# Substitutions in a nanobody designed against 4-carboxymuconolactone decarboxylase

Target, 4-carboxymuconolactone decarboxylase: MTEDEAHATLRARGRQEMREILGAPFTEAHDAATTPFTAPVAALVEEMAYASLWTRPHLDRKQRSLITLAMLCALNHPEELRIHLVAALNNGCTADEIREVFTHAVAYCGFPSAIDALRMAEAVLKEEGKL

Starting nanobody, numbered sequentially: QVQLQESGGGLVQPGGSLRLSCAASGRLKSSHLASWFRQAPGKEREFVATALWSPSYTFYADSVQGRFTVSRDNAKNTVYLQMNSLKPEDTAVYYCAISRMVSDSSENAYWGQGTQVTVSS

Modelled complex:
């Protein structure tokens, strides 16, 4: 197997994991929108995050979603947080579990970050019929 | 159950502009992807652009990057495609599609009936 073939295999696996975690429409739009300028980062997202990290043992997709929400809250990435809130529901996270992630974040990220994340979570949960 | 109606198509000269609209009968949620596709005669339907709920999250096919802008007005349940610097190869029927982000397939989207865009002298 050449190095190029190994990377292509990982990218294909990563796209499949993205379909399962984020959904087929998001993944297809992401793939269709990739340009020569954005391709290196898109490939790393597929190969590293989805093919190589989301597939690791000992934490399932639900647990990985809750961890991802906490990190995006702490680092203040609201656009990514919204995407991963939808993904967390798809991966079986409940409204109560999501609330508890951001409630816990008060102690470690401070009130402004946790409150912002809670407000976004409430909006997403209402839109999805989970509140 | 969402019904979609496209409008704004027509005949335009090369270099011209058109703005397509897609009115949705139901509420557009932040978990919805709002997409534009197009199909020229004898060709397969191809991706044009997608908008998530945020202006920061838009995706474009390479062939339209920099010329087309997708947007959505969630208060009006309407998706727009601003098409500038139109070329003859942009001639196609343009379709609006709304899908849930986490759907198993893009084919499970709600589709409009399409609006014709013709770019010729």
């Amino acid at each position: 197997m050449t190095e190029d073939e190994a990377h292509a295999t990982l990218r294909a696996r990563g796209r499949q994991e993205m379909r399962e975690i984020l959904g087929a429409p998001f993944t297809e739009a992401h793939d269709a929108a990739t340009t020569p300028f954005t391709a290196p980062v898109a490939a790393l997202v597929e190969e590293m995050a989805y093919a190589s990290l989301w597939t690791r043992p000992h934490l399932d997709r639900k647990q990985r979603s809750l961890i991802t929400l906490a990190m995006l809250c702490a680092l203040n990435h609201p656009e990514e947080l919204r995407i991963h809130l939808v993904a967390a529901l798809n991966n079986g996270c409940t409204a109560d579990e999501i609330r508890e992630v951001f409630t816990h974040a008060v102690a470690y990220c401070g009130f402004p970050s946790a409150i912002d994340a809670l407000r976004m979570a409430e909006a997403v949960l209402k839109e999805e019929g989970k509140l | 159950q969402v019904q979609l109606q496209e409008s704004g198509g027509g005949l335009v000269q090369p270099g011209g502009s058109l703005r397509l609209s897609c009115a949705a009968s139901g509420r557009l949620k932040s978990s919805h992807l709002a997409s534009w596709f197009r199909q020229a005669p004898g060709k397969e339907r191809e991706f044009v652009a997608t908008a998530l709920w945020s202006p920061s999250y838009t995706f474009y096919a390479d062939s339209v990057q920099g010329r087309f802008t997708v947007s959505r007005d969630n208060a009006k349940n309407t998706v727009y495609l601003q098409m500038n610097s139109l070329k003859p190869e942009d001639t196609a029927v343009y379709y609006c599609a709304i899908s849930r982000m986490v759907s198993d397939s893009s084919e499970n989207a709600y589709w409009g009936q399409g609006t014709q865009v013709t770019v010729s002298s």

All structures and effects on binding were computational predictions, and none was measured.

## 1. Mutant S56G/Y57K

In the binder's CDR2, Ser56 grazed target Glu79, while Tyr57 lay against target Glu79 and Ile83 and hydrogen-bonded to Glu80. Predicted binding was essentially unchanged, and the starting design remained the current lead. Lys57 formed a salt bridge with Glu80 but gave up the ring's packing, so the two effects may have cancelled.

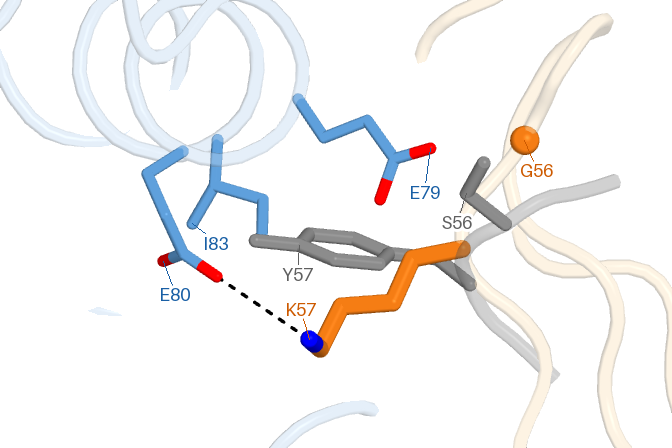
Y57K and S56G are shown with old side chains in gray, new in orange, and target Glu79, Glu80 and Ile83 in blue. In every panel, a dashed line is a polar contact in that particular model; the discussion ignores those that don't recur across predictions.

## 2. Mutant L33Y/W53A

Binder Leu33, in CDR1, rested on target Pro25 and Phe26, and Trp53, in CDR2, on target Arg82. A large predicted loss followed. The mutant could not be placed reliably, so crowding by tyrosine and removal of the tryptophan surface both remained possible causes.

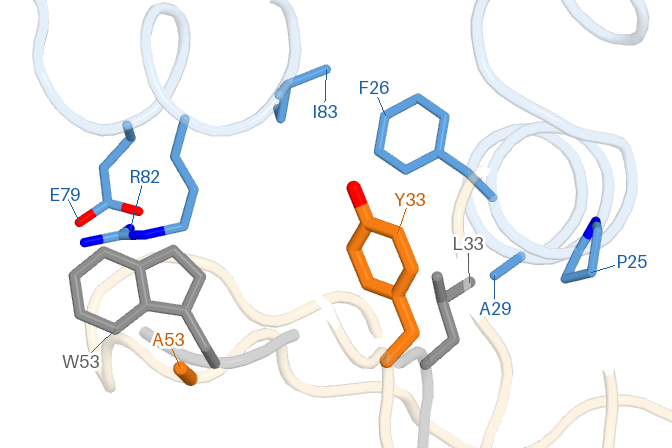
L33Y and W53A appear with target Pro25, Phe26 and Arg82.

## 3. Mutant L28I/S99A

Binder Leu28, in CDR1, had no consistent partner, and Ser99, in CDR3, touched target Pro25. The pair was predicted to be neutral and was not kept. Ala99 still met Pro25, suggesting that the hydroxyl was dispensable.

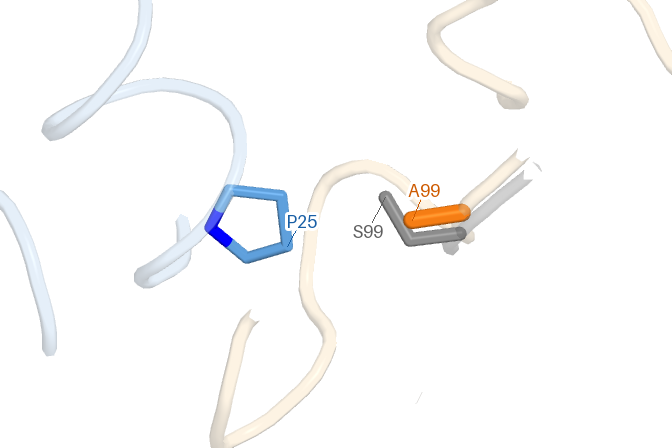
S99A is shown beside target Pro25.

## 4. Mutant S54P/V102A

Binder Ser54, in CDR2, hydrogen-bonded to target Glu79, and Val102, in CDR3, leaned on target Asn90. No appreciable change was predicted, and the current lead stood. Pro54 lost the bond and only brushed target Arg82, while Ala102 still reached Asn90. Neither original side chain seemed essential.

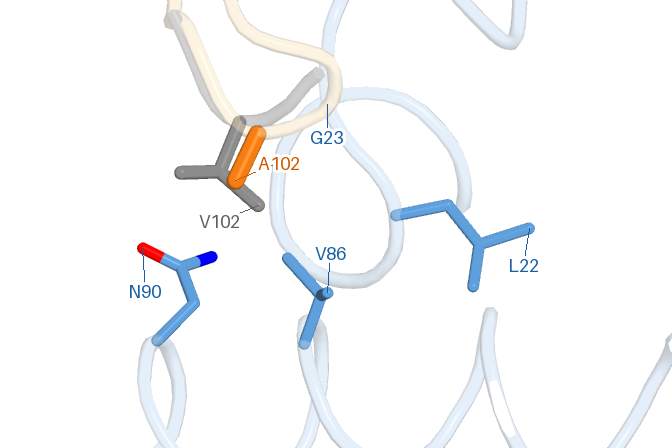
V102A is shown with target Leu22, Gly23, Val86 and Asn90.

## 5. Mutant V102F/S103D

Binder Val102 contacted target Asn90, while Ser103 touched target Pro25 and shared a backbone hydrogen bond with Ala24. Predicted binding stayed level, so neither substitution was retained. Phe102 spread over target Leu22, Val86, Ala87 and Asn90 without evident benefit. Asp103 preserved serine's contacts, plausibly because a backbone bond needs no particular side chain.

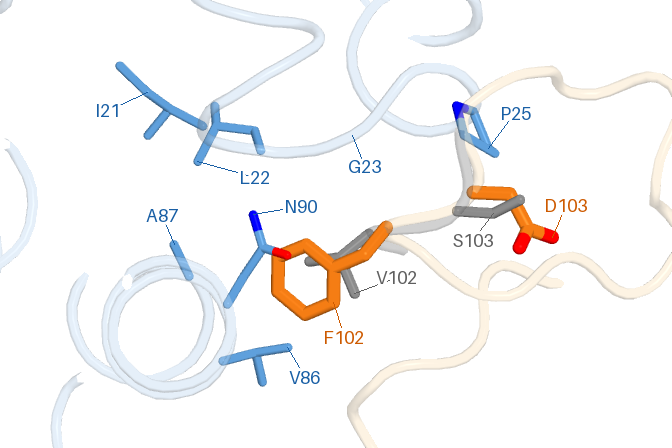
V102F and S103D appear with target Leu22, Pro25, Val86, Ala87 and Asn90.

## 6. Mutant P55S

Binder Pro55, in CDR2, made no persistent target contact. The substitution was neutral in the prediction and was set aside. Ser55 hydrogen-bonded to target Glu79, a benefit perhaps offset as target Arg82 lost its bond to binder Ser30 and its packing with Trp53.

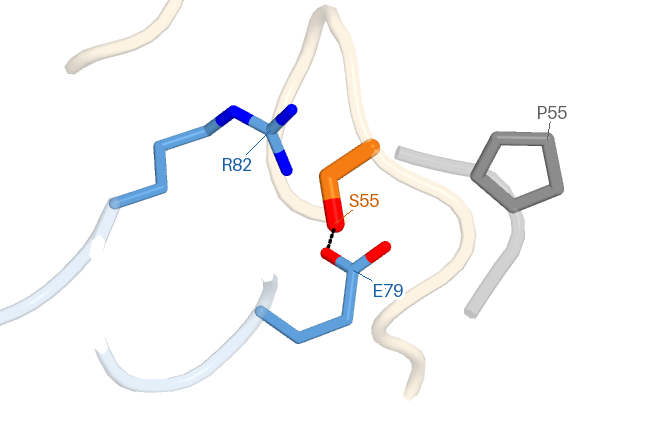
P55S is shown near target Glu79 and Arg82, with the old binder overlaid on the new pose.

## 7. Mutant V102S/S103N

Binder Val102 sat against target Asn90, and Ser103 engaged target Ala24 and Pro25. The result was a large predicted gain, and this mutant became the current lead.

Ser102 made only glancing contacts. Asn103 took new partners, packing against target Glu20 and Asn90 and hydrogen-bonding to the backbone of each, while the backbone of binder Met101 gained a bond to Asn90. An amide can both donate and accept hydrogen bonds, which probably let Asn103 bridge these two helical segments. Neither substitution was tested alone, so the credit belonged to the pair.

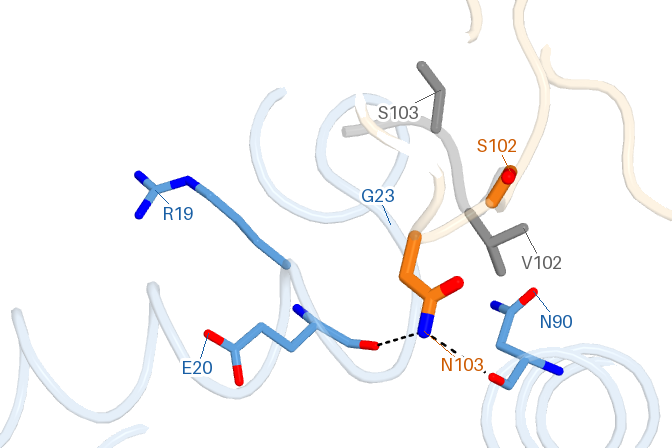
V102S and S103N appear with target Glu20, Gly23 and Asn90, with the old binder overlaid on the new pose.

## 8. Mutant T50I/S102G

Binder Thr50, in CDR2, touched target Ala29, and Ser102 skimmed target Leu22, Gly23, Ala24 and Asn90. The predicted loss was large, with no dependable model of the complex. Isoleucine may have crowded Ala29, or glycine may have made CDR3 too flexible.

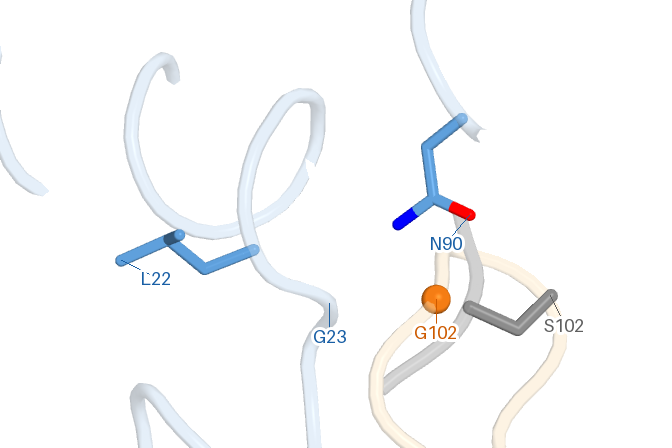
S102G is shown with target Leu22, Gly23 and Asn90.

## 9. Mutant N103Q

Binder Asn103 bridged the backbones of target Glu20 and Asn90. Lengthening it by one methylene caused a large predicted loss. Gln103 still touched both residues but bonded only to Glu20, and binder Met101 also lost its bond to Asn90. The bridge apparently depended on the amide's exact reach.

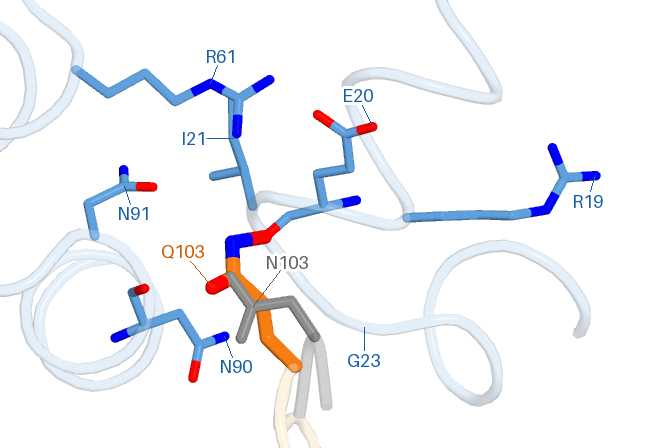
N103Q is shown among target residues including Glu20 and Asn90.

## 10. Mutant Y57W/F59G

Binder Tyr57 engaged target Glu79, Glu80 and Ile83, while Phe59, also in CDR2, covered target Phe26, Ala29, His30 and Ala33. Little change was predicted, and the current lead was retained. Trp57 packed against tyrosine's partners without the hydrogen bond, and Gly59 scarcely reached Ala33. The larger indole may have compensated, or Phe59 mattered less than its contacts suggested.

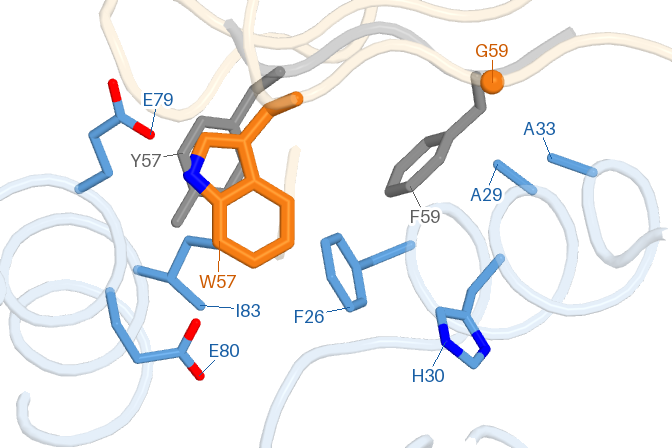
Y57W and F59G appear with target Phe26, Ala29, His30, Ala33, Glu79, Glu80 and Ile83.

## 11. Mutant F59L/S102K

Binder Phe59 lay along the target helix from Phe26 to Ala33, and Ser102 sat loosely by target Leu22 to Ala24 and Asn90. This pair gave a predicted loss. Leu59 no longer reached Phe26, and Lys102 found no firm partner. Binder Thr50 also left target Ala29, and Tyr57 lost its bond to target Glu80. Looser CDR2 packing was a plausible cause, although either substitution could have been responsible.

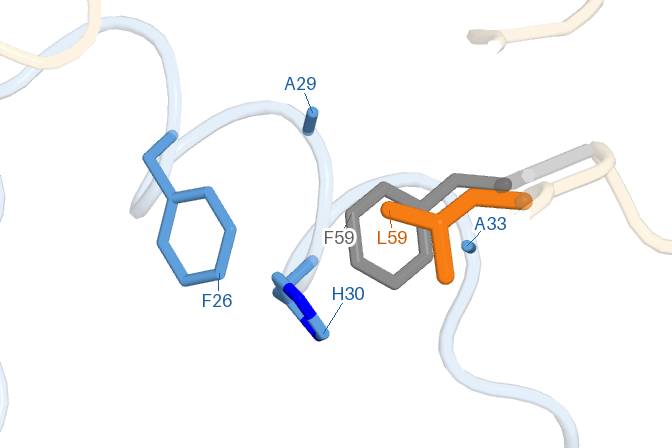
F59L is shown against target Phe26, Ala29, His30 and Ala33.

## 12. Mutant L33I/Y57L

Binder Leu33 contacted target Pro25 and Phe26, and Tyr57 met target Glu79, Glu80 and Ile83. A predicted loss ruled the mutant out. Leu57 retained only Glu79. Ile33 kept its partners, but binder Phe59 and framework Phe47 both lost target Ala29, and Phe59 also lost Phe26. Either site could have contributed.

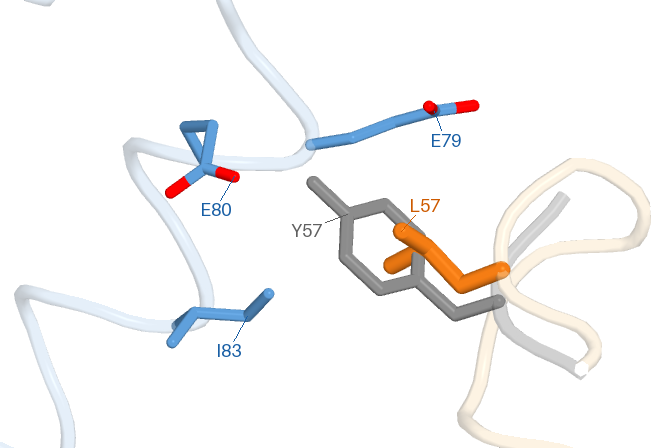
Y57L is shown with target Glu79, Glu80 and Ile83.

## 13. Mutant L33I

Binder Leu33, seated on target Pro25 and Phe26, was next replaced alone. Again there was a predicted loss. Ile33 kept both contacts, yet binder Phe47 and Phe59 shed the same packing as in the double mutant, so that disruption did not require Y57L. Branching nearer the backbone probably altered how the surrounding surface fitted the target helix.

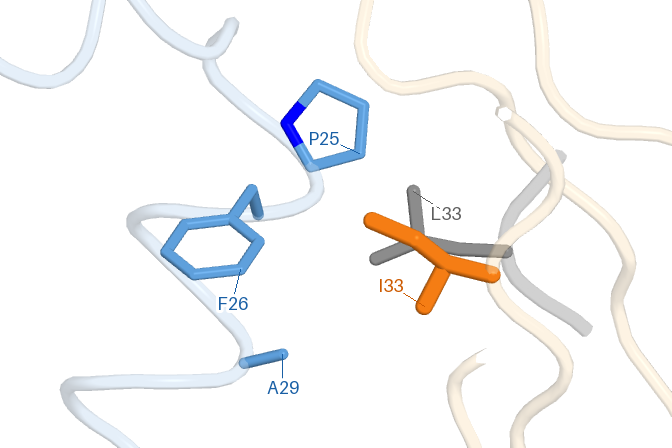
L33I is shown beside target Pro25, Phe26 and Ala29.

## 14. Mutant S54A/Y57R

Binder Ser54 hydrogen-bonded to target Glu79, while Tyr57 bonded to target Glu80 and rested on Glu79 and Ile83. A predicted gain made this mutant the current lead. Ala54 packed against Glu79, and Arg57 formed a salt bridge with Glu80 while keeping tyrosine's packing partners. Arginine thus combined charge pairing with the packing that lysine had lacked, a likely advantage, although the share due to S54A was not isolated.

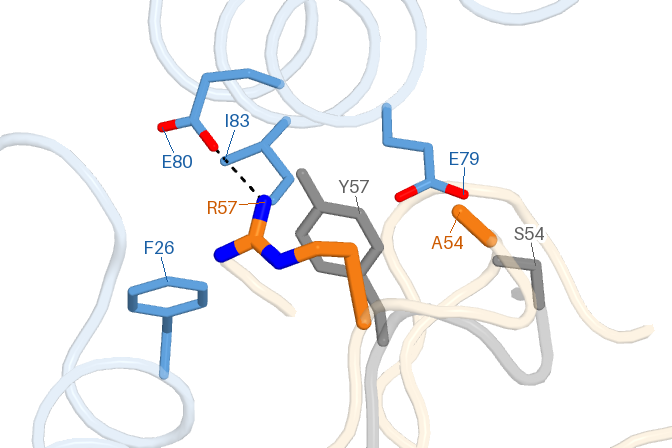
Y57R and S54A appear with target Phe26, Glu79, Glu80 and Ile83.

## 15. Mutant M101F

Binder Met101, in CDR3, nestled among target Leu22, Phe26, Ile83 and Val86, with its backbone bonded to Asn90. Phenylalanine brought a large predicted loss and left the binding geometry uncertain. This hydrophobic pocket probably accommodated a flexible chain more readily than a rigid ring.

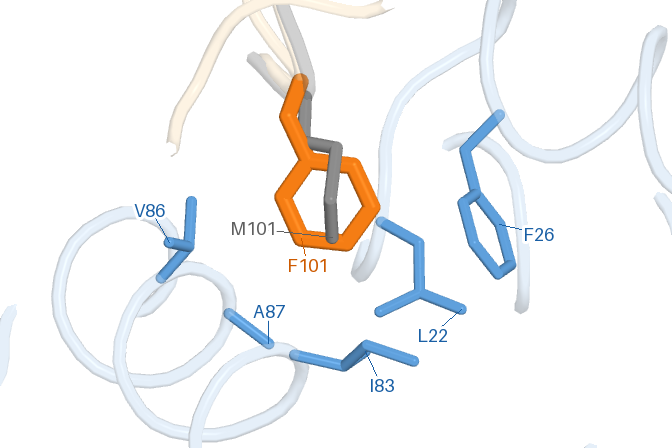
M101F is shown with target Leu22, Phe26, Ile83, Val86 and Ala87.

## 16. Mutant P55S

In the current lead, binder Pro55 lightly touched target Glu79. This time serine produced a predicted gain and was kept. Ser55 only grazed target Glu79, Arg82 and Ile83, but CDR1 contacts shifted. Binder Ser30 left Arg82, met target Val124 and gained a backbone bond to Glu128, while binder Lys29 traded a bond to target Glu127 for packing against Glu128. Local contacts did not explain the gain; removing proline's constraint may have let the binder settle differently.

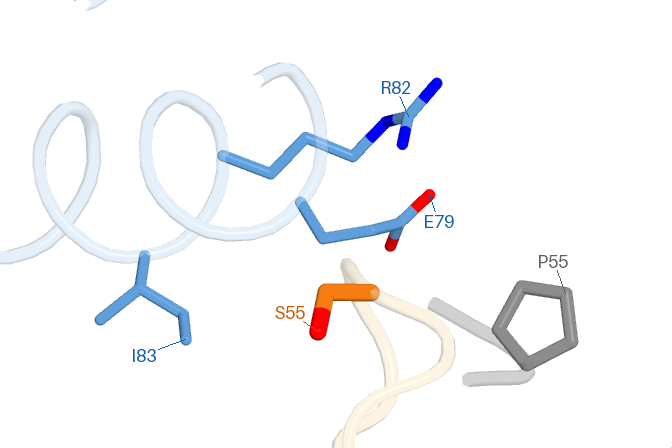
P55S is shown near target Glu79, Arg82 and Ile83, with the old binder overlaid on the new pose.

## Final design and target preferences

The best design carried S54A, P55S, Y57R, V102S and S103N, and showed a large predicted gain over the start.

Final sequence: QVQLQESGGGLVQPGGSLRLSCAASGRLKSSHLASWFRQAPGKEREFVATALWASSRTFYADSVQGRFTVSRDNAKNTVYLQMNSLKPEDTAVYYCAISRMSNDSSENAYWGQGTQVTVSS

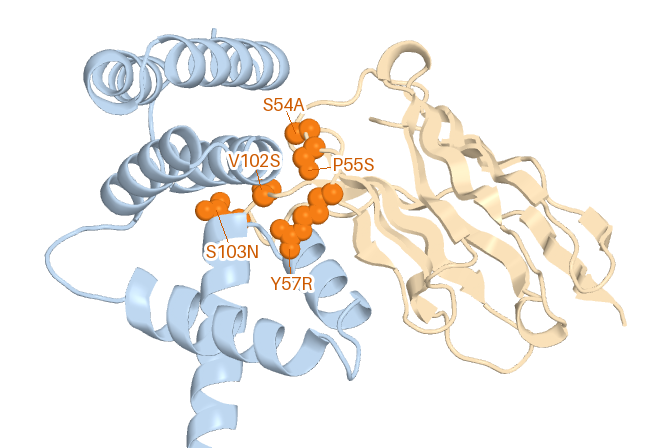
The final complex is shown with the target in pale blue, the binder in pale orange and the substituted side chains as orange spheres.

The predictions favored a closely fitted hydrophobic center, with binder Leu33 on target Pro25 and Phe26, and flexible Met101 among target Leu22, Phe26 and Val86. Binder Phe47, Thr50, Leu52 and Phe59 extended this surface, although Phe59 was dispensable alongside Trp57.

Around that center, they favored polar partners: binder Asn103, paired with Ser102, bridging the backbones of target Glu20 and Asn90, and Arg57, paired with Ala54, meeting acidic target Glu80. Binder Lys29, Ser30, Ser31 and Arg100, none of them varied, held the target's Glu127 and Glu128 patch. Binder Ser55 helped only in the later background, so a neutral substitution can merit retesting.

The clearest binder changes to avoid were β-branched isoleucine at 33, a phenyl ring at 101 and a longer amide at 103. Each preserved the residue's general chemistry but changed its shape, and each gave a predicted loss.